A protein surface made of a glycine-rich loop between helices poses an awkward chemical problem. The loop offers mostly backbone, whose polar groups need hydrogen-bond partners when buried, while the aromatic side chains beside it need nonpolar cover. Here a nanobody was designed against such a site on a thioredoxin fold domain-containing protein from Lacisediminimonas. All structures and outcomes were computed predictions, untested by experiment.

Target sequence: MRSRTAWWHWAMLLFACAPAAFAGQTMLPHPSDLRQEAALVQRWGEPLVILFSMPDCSYCPEVRTNYLAPLVRSAAGKPGPVIREIDITSQQPMRGFRGEALTAAQFSRNYKIRVSPTVLMLDQDGTVLTEPLVGSGMGGFYGAYLDRALQSAQAGLQARRKAGVQ

Starting nanobody: QVQLQESGGGVVGPGGSLRLACAFSGRTFSDYNMAWFRQTPGEERDFVAAIQAIGGITSYGDFVEGRFTITRDNAKNTVNLQMNFLKPEDTADYYCAASHPSSHSEADIYWGQGTQVTVSS

Modelled complex:
């Protein structure tokens, strides 16, 4: 009978779909040594974009998956924004823009990051290029805010390069 | 169902002023983030200004350069855009938009029908 084989086939399809739907929960790359990111910023003339996150951040998956990860994919080894993520609660070791030993938490405190998500856009020296995106209370408007901030950061970085500030 | 109705568009000379208003109905206005976008023919919508439901935090597009001010009046269920020192480049259809803070998708944005602003010499 067709209904017995179709029912079993239908159940198999449901199991196969569920795990793949949420694979995008993986954190963006953590910067172990910001001198490496600074070199990319300088080479490409594109800003460093850092998502400051934490484990209990309900909006961080949205920012990561729908707004920042696509920028990583569209760059695909070409010049583009350098996208990284820092957990503001983590004691994970890292090195700062001058090679100084820090934890992720200490680095976050140095930029006075108090809210997650926060997106910060930096030049190769760790100088803030545009107003940070703090929180996610903008709802569906977040993408417009991010696009504007990125354009502003790119323009600011290019202006500094032409003036010889770097 | 959220309904948005813009008003206050029109024709004005360079350097002039206009005040746009957007009437919100259908849900609790004070729960919603409000924004203005603009669009010229053949171009994508540009972000003009937004005001958050919580805290009244405002943000503006770079081209605004301090010339526009967004405000909300929760008693009247309106959001306004005061536009000063208007330039011919400000000529566009202006759209009111609403989004709940817990929304995570651009597909959940409510849009008005638009109001035309024309700045001509």
């Amino acid at each position: 009978m067709r209904s017995r084989t179709a029912w079993w086939h239908w159940a198999m399809l449901l199991f196969a779909c569920a795990p793949a739907a949420f694979a995008g929960q993986t954190m963006l790359p953590h910067p172990s040594d910001l001198r490496q990111e600074a070199a990319l910023v300088q080479r490409w003339g594109e800003p460093l974009v850092i998502l400051f996150s934490m484990p209990d951040c309900s909006y961080c998956p949205e920012v990561r998956t729908n707004y920042l990860a696509p920028l990583v994919r569209s760059a695909a080894g070409k010049p583009g924004p350098v996208i990284r993520e820092i957990d503001i609660t983590s004691q994970q070791p890292m090195r700062g823009f001058r090679g100084e030993a820090l934890t992720a938490a200490q680095f976050s405190r140095n930029y006075k990051i108090r809210v997650s998500p926060t997106v910060l856009m930096l030049d190769q020296d760790g100088t803030v290029l545009t107003e940070p995106l703090v929180g996610s209370g903008m709802g569906g408007f977040y993408g417009a805010y991010l696009d504007r901030a990125l354009q502003s950061a790119q323009a600011g970085l290019q202006a500094r390069r032409k003036a010889g500030v770097q | 169902q959220v309904q948005l109705q813009e008003s206050g568009g029109g024709v004005v000379g360079p350097g002039g002023s206009l005040r746009l208003a957007c009437a919100f109905s259908g849900r609790t206005f004070s729960d919603y983030n409000m924004a203005w976008f603009r669009q010229t023919p053949g171009e994508e919508r540009d972000f003009v200004a937004a005001i958050q439901a919580i805290g009244g935090i405002t943000s503006y597009g770079d081209f605004v350069e301090g010339r526009f001010t967004i405000t909300r009046d929760n008693a009247k269920n309106t959001v306004n855009l005061q536009m000063n020192f208007l330039k011919p480049e400000d000529t566009a259809d202006y759209y009111c938009a609403a989004s709940h803070p817990s929304s995570h998708s651009e597909a959940d944005i409510y849009w008005g029908q638009g109001t035309q602003v024309t700045v001509s010499s």

Numbering ran sequentially along each chain, without an antibody scheme. In the starting model, the nanobody's three binding loops (CDR1 to CDR3) and framework met the target around Phe141, Ala144 and Tyr145. This design served as the first lead.

The first variant, S99N in CDR3, was predicted to be strongly deleterious. Ser99 had hydrogen-bonded to the backbone of target Gly140 and rested against Phe141. With asparagine there was no reliable model of the complex, perhaps because the longer amide could not fit where the hydroxyl had.

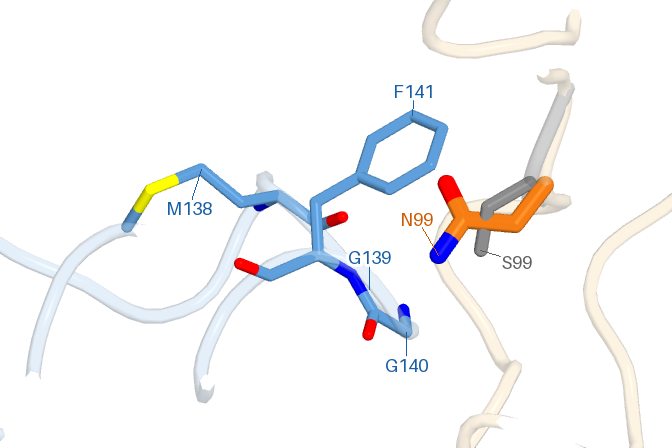
S99N is overlaid on the earlier pose near target Gly140 and Phe141, with the old side chain gray, the new one orange and target residues blue. Only one of the repeated predictions is pictured each time, with dashes for its possible hydrogen bonds; some don't hold up in repeat predictions, and the text doesn't count them.

When Q52W in CDR2 was paired with P101Q in CDR3, computed binding went down sharply. Both original residues had only grazed the target loop around Gly137, and the variant could not be placed with confidence. Either tryptophan's bulk or the loss of proline's rigidity could have been responsible.

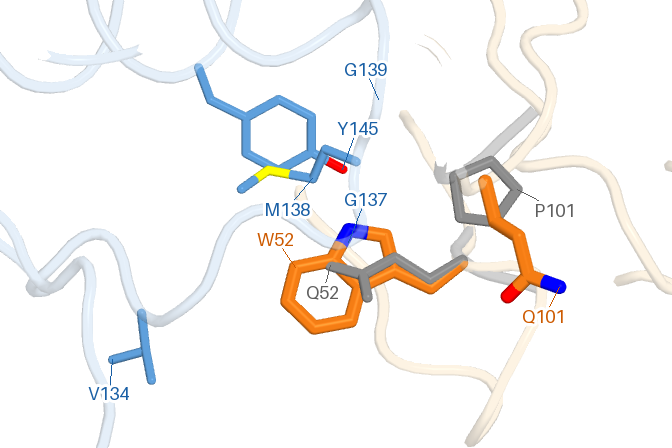
Q52W and P101Q are overlaid on the earlier pose beside target Gly137, Met138 and Gly139.

The single swap P101R was expected to reduce affinity. Pro101 had lain at the edge of target Ser136, Gly137 and Gly139, whereas the arginine variant's placement was uncertain. Proline may have mattered more for shaping CDR3 than for those light contacts.

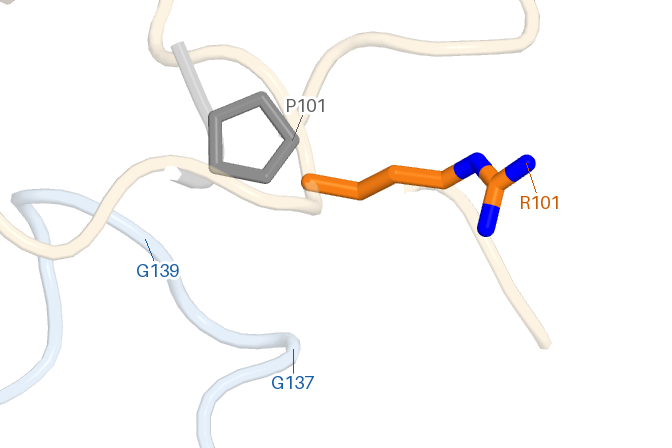
P101R is shown with target Gly137 and Gly139.

Combining N33S in CDR1 with E106G in CDR3 was predicted to diminish binding greatly. Asn33 had hydrogen-bonded to the backbone of target Gly137 and Met138 and leaned on Phe141, while Glu106 had brushed Tyr67, Gly140 and Gly143. No dependable complex emerged. Serine may have been too short to reach the backbone, although glycine could also have loosened CDR3.

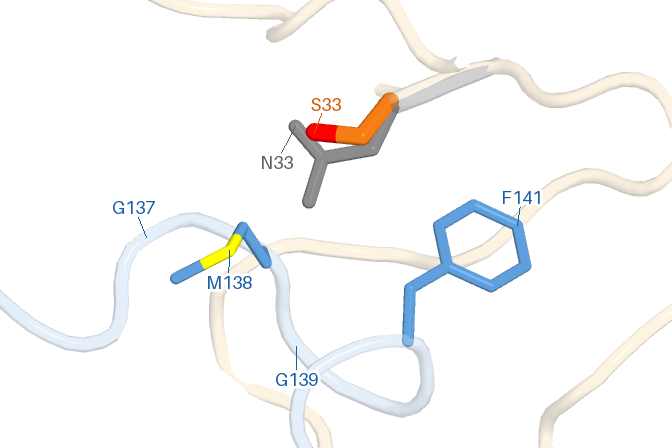
N33S is overlaid on the earlier pose near target Gly137, Met138 and Phe141.

With E106Q and I109L, both in CDR3, computed binding fell steeply. Ile109 had sat against target Gly140 and Phe141, and the variant had no trustworthy orientation. One swap removed a charge and the other moved a side-chain branch, but their effects could not be separated.

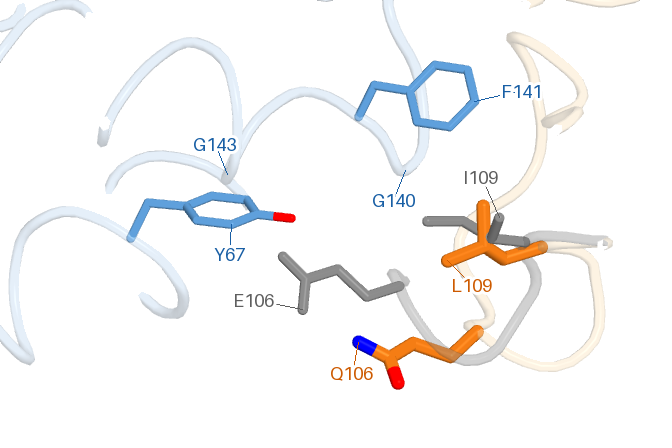
I109L and E106Q are overlaid on the earlier pose with target Tyr67, Gly140, Phe141 and Gly143.

S99A together with E106D was predicted to be highly deleterious. Alanine lacked the hydroxyl that had bonded to target Gly140, and aspartate held its charge on a shorter arm. The lost hydrogen bond was a plausible cause, though the model was too uncertain to show new contacts.

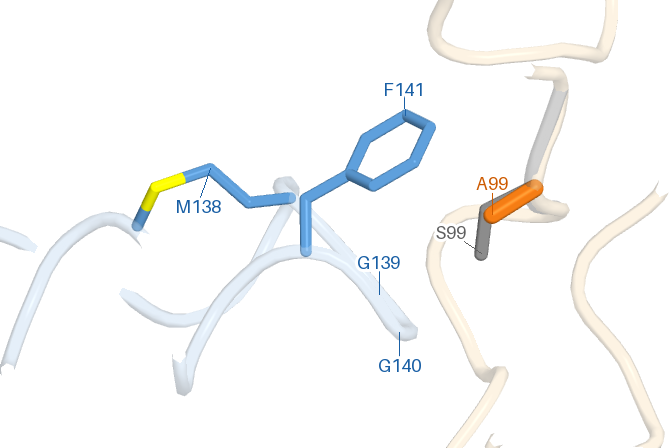
S99A is overlaid on the earlier pose beside target Gly140 and Phe141.

The pair Q52L and E106S was predicted to boost binding, and this variant became the current lead. Leu52 kept glutamine's light contact with target Gly137 and Met138 and also reached Tyr145, while Ser106 no longer approached Gly143. Leucine may have better suited the nonpolar methionine and tyrosine ring.

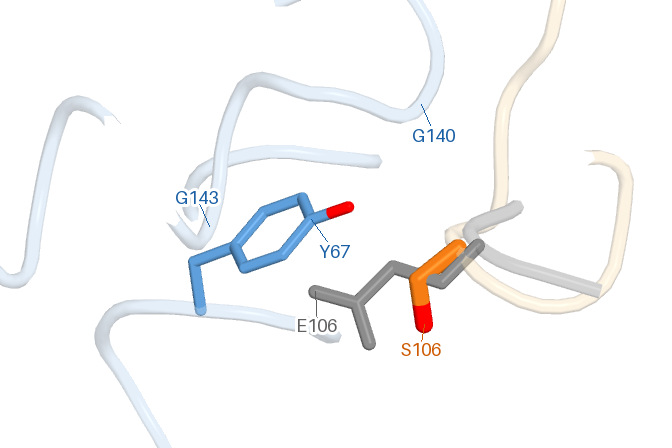
E106S is shown with target Tyr67, Gly140 and Gly143.

Adding G56D in CDR2 and H104Y in CDR3 was predicted to be roughly neutral, so neither was kept. Binder position 56 made no lasting contact with either residue there. Tyr104 lay against target Tyr59 and Glu62 as histidine had, one ring apparently standing in for another.

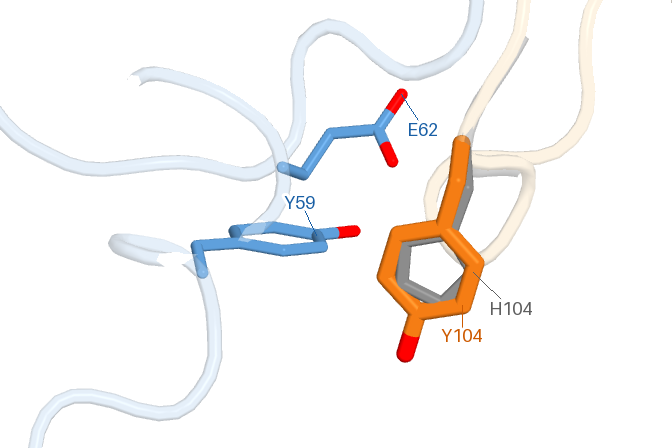
H104Y is shown beside target Tyr59 and Glu62.

The reversion S106E was expected to enhance affinity and was carried forward. Glutamate skimmed target Gly143 and Ala144 as well as Tyr67 and Gly140, so its longer reach may have helped. The current lead now differed from the start only by Q52L, which identified leucine as the source of the earlier gain.

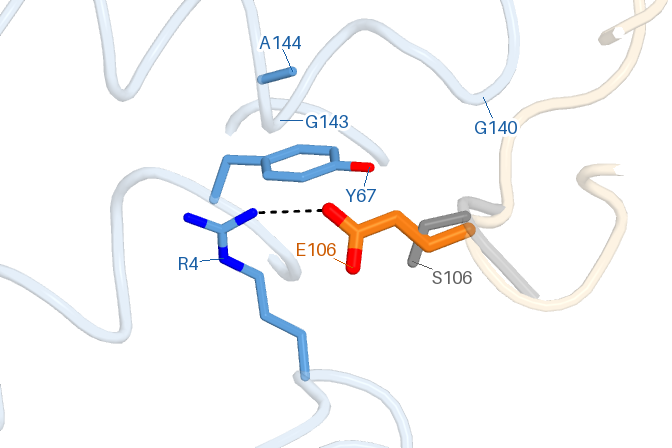
S106E is shown near target Tyr67, Gly140, Gly143 and Ala144, with the old binder laid onto the new pose.

After N33R and L52G were introduced together, computed binding went far down. No confident arrangement remained. Arginine probably could not reproduce Asn33's hydrogen bonds to the target loop, and glycine removed the leucine side chain near target Met138 and Tyr145. Either loss might have sufficed.

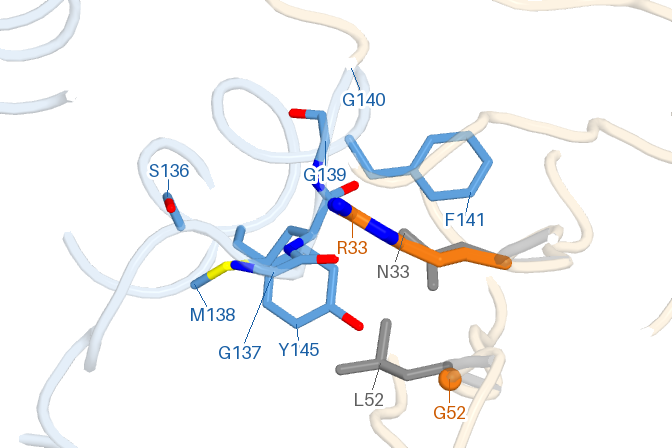
N33R and L52G are overlaid on the earlier pose with target Gly137, Met138, Phe141 and Tyr145.

D31R in CDR1 with H104I in CDR3 was predicted to be beneficial, and both swaps entered the current lead. Ile104 kept histidine's contacts with target Tyr59 and Glu62, added Tyr67, Ser136, Gly139 and Tyr142, and hydrogen-bonded through its backbone to Tyr67. Elsewhere, the backbone of binder Ser102 bonded to target Tyr59, and binder Leu52 settled against target Met138. The branched, nonpolar isoleucine seemed to fit well among the tyrosines. Neither Asp31 nor Arg31 made steady contact, but a contribution from that change in charge could not be excluded.

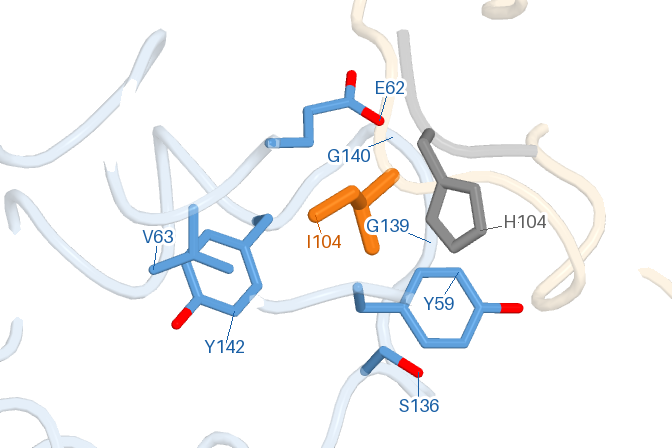
H104I is shown among target Tyr59, Glu62, Ser136, Gly139 and Tyr142.

A variant carrying S59M in CDR2 and A107Y in CDR3 was expected to reduce affinity greatly. In the current lead, binder Ser59 touched target Tyr145 and hydrogen-bonded to Arg148. Methionine met both but lost that bond, while position 107 stayed clear of the target. Binder Tyr60 gained a backbone hydrogen bond and Asp62 a salt bridge, both to Arg148, so the contacts did not readily explain so large a decline.

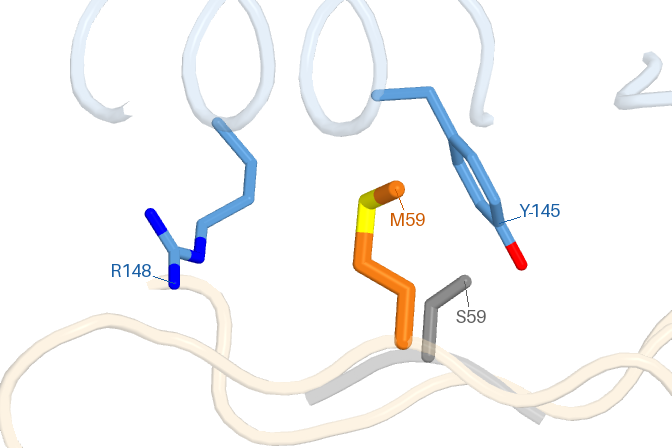
S59M is shown with target Tyr145 and Arg148.

N33W plus S59T was predicted to diminish binding severely. The complex could no longer be modelled reliably. Tryptophan was probably too large for Asn33's place against the target loop, although threonine's extra methyl group near target Tyr145 might also have interfered.

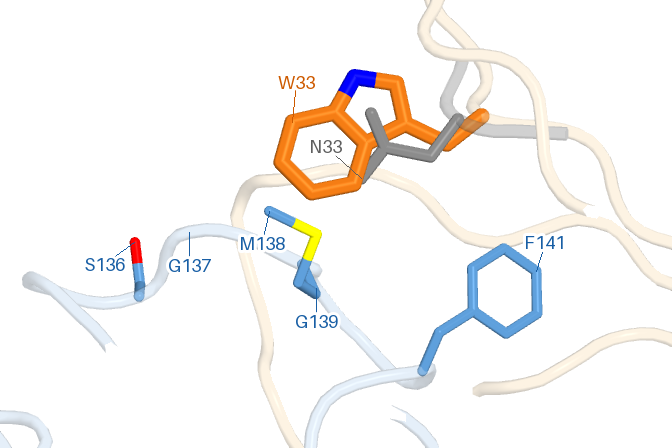
N33W is shown near target Gly137, Met138 and Phe141.

Computed binding dropped sharply with I104H and A107S. Of isoleucine's target partners, histidine retained only Tyr59, and the backbone hydrogen bonds from binder positions 102 and 104 disappeared. Position 107 had no stable contact before or after, which pointed to the loss of isoleucine without isolating it.

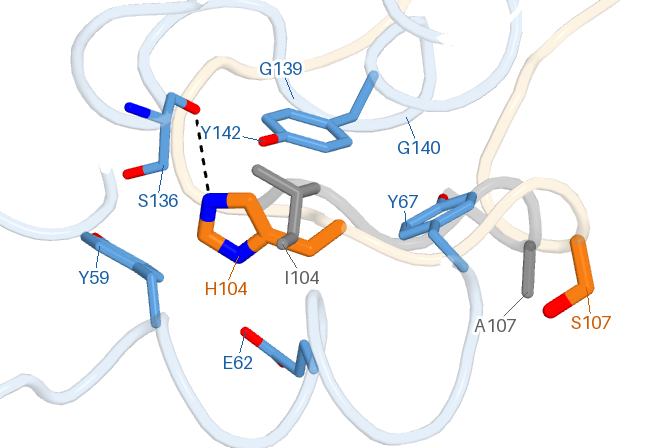
I104H and A107S are shown with target Tyr59, Glu62, Tyr67 and Tyr142.

S99N, now made on the current lead, was predicted to be strongly deleterious. Replacing the serine that bonded to target Gly140 again left the binding orientation in doubt. The improvements elsewhere apparently had not made this position more tolerant.

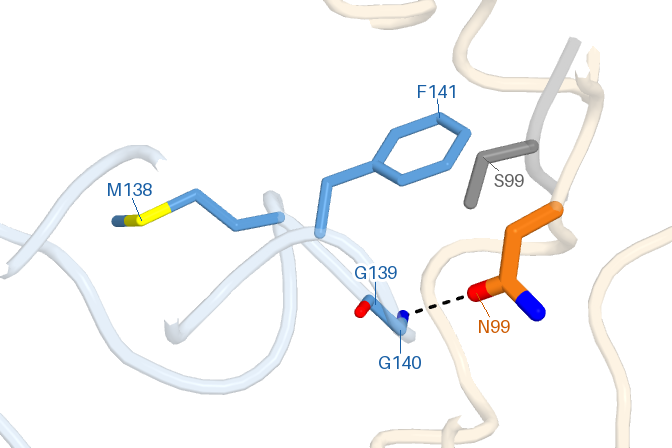
S99N is shown beside target Met138, Gly139, Gly140 and Phe141.

The CDR3 swaps A97L and A107P were expected to reduce affinity markedly. Ala97 had lain against target Phe141, whereas Ala107 had no regular partner, and the variant gave no convincing complex. Leucine may have crowded the phenyl ring, or proline may have distorted CDR3.

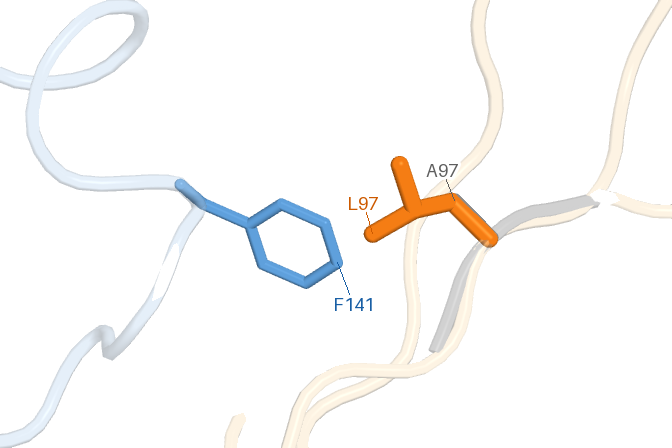
A97L is overlaid on the earlier pose next to target Phe141.

With M34Q in CDR1 and A50Y in CDR2, computed binding went down by a wide margin. Ala50 had fitted against target Tyr145, but Tyr50 only glanced off Met138, Phe141 and Tyr145. Binder Ser59 also lost its packing against Tyr145, although the Tyr60 backbone gained a bond to target Arg148. The larger ring may have pushed the surfaces apart. Position 34 kept its faint contact with Phe141, but a polar residue there could have disturbed the nanobody's core.

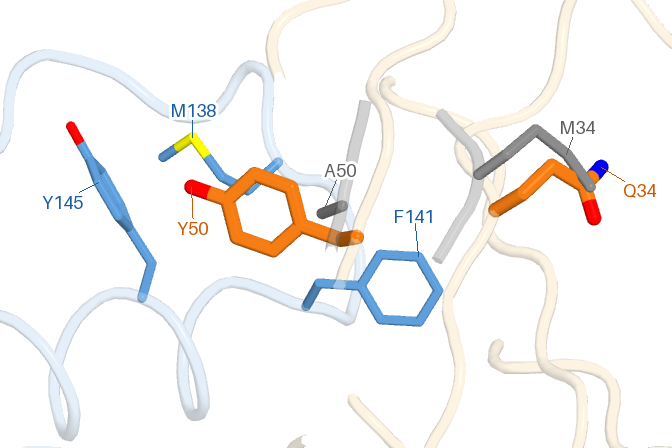
A50Y and M34Q are shown with target Met138, Phe141 and Tyr145.

The best design overall carried D31R, Q52L and H104I. Its interface was modelled with confidence, and its computed binding was far above that of the start.

Final nanobody: QVQLQESGGGVVGPGGSLRLACAFSGRTFSRYNMAWFRQTPGEERDFVAAILAIGGITSYGDFVEGRFTITRDNAKNTVNLQMNFLKPEDTADYYCAASHPSSISEADIYWGQGTQVTVSS

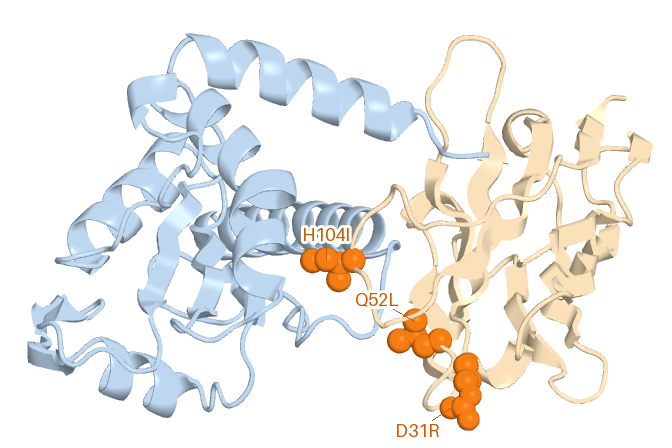
The whole final complex is shown with the target pale blue, the binder pale orange and side chains that differ from the start as orange spheres.

The predictions favored a binder that met the target's loop backbone with short polar side chains, Asn33 for Gly137 and Met138 and Ser99 for Gly140. Target Phe141 was enclosed by small Ala35 and Ala97 and larger, nonpolar Phe37 and Ile109, while binder Phe37 and Phe47 covered target Ala144. Small Ala50 and Ser59 accommodated target Tyr145, with the serine also bonding to Arg148.

Toward the edges, the models preferred branched nonpolar side chains, Leu52 against target Met138 and probably Ile104 among Tyr59, Tyr67 and Tyr142, with Pro101 and Glu106 retained in CDR3. They argued against replacing Asn33 or Ser99 and against adding bulk at binder positions 50, 59 and 97, although of these only position 99 was changed alone.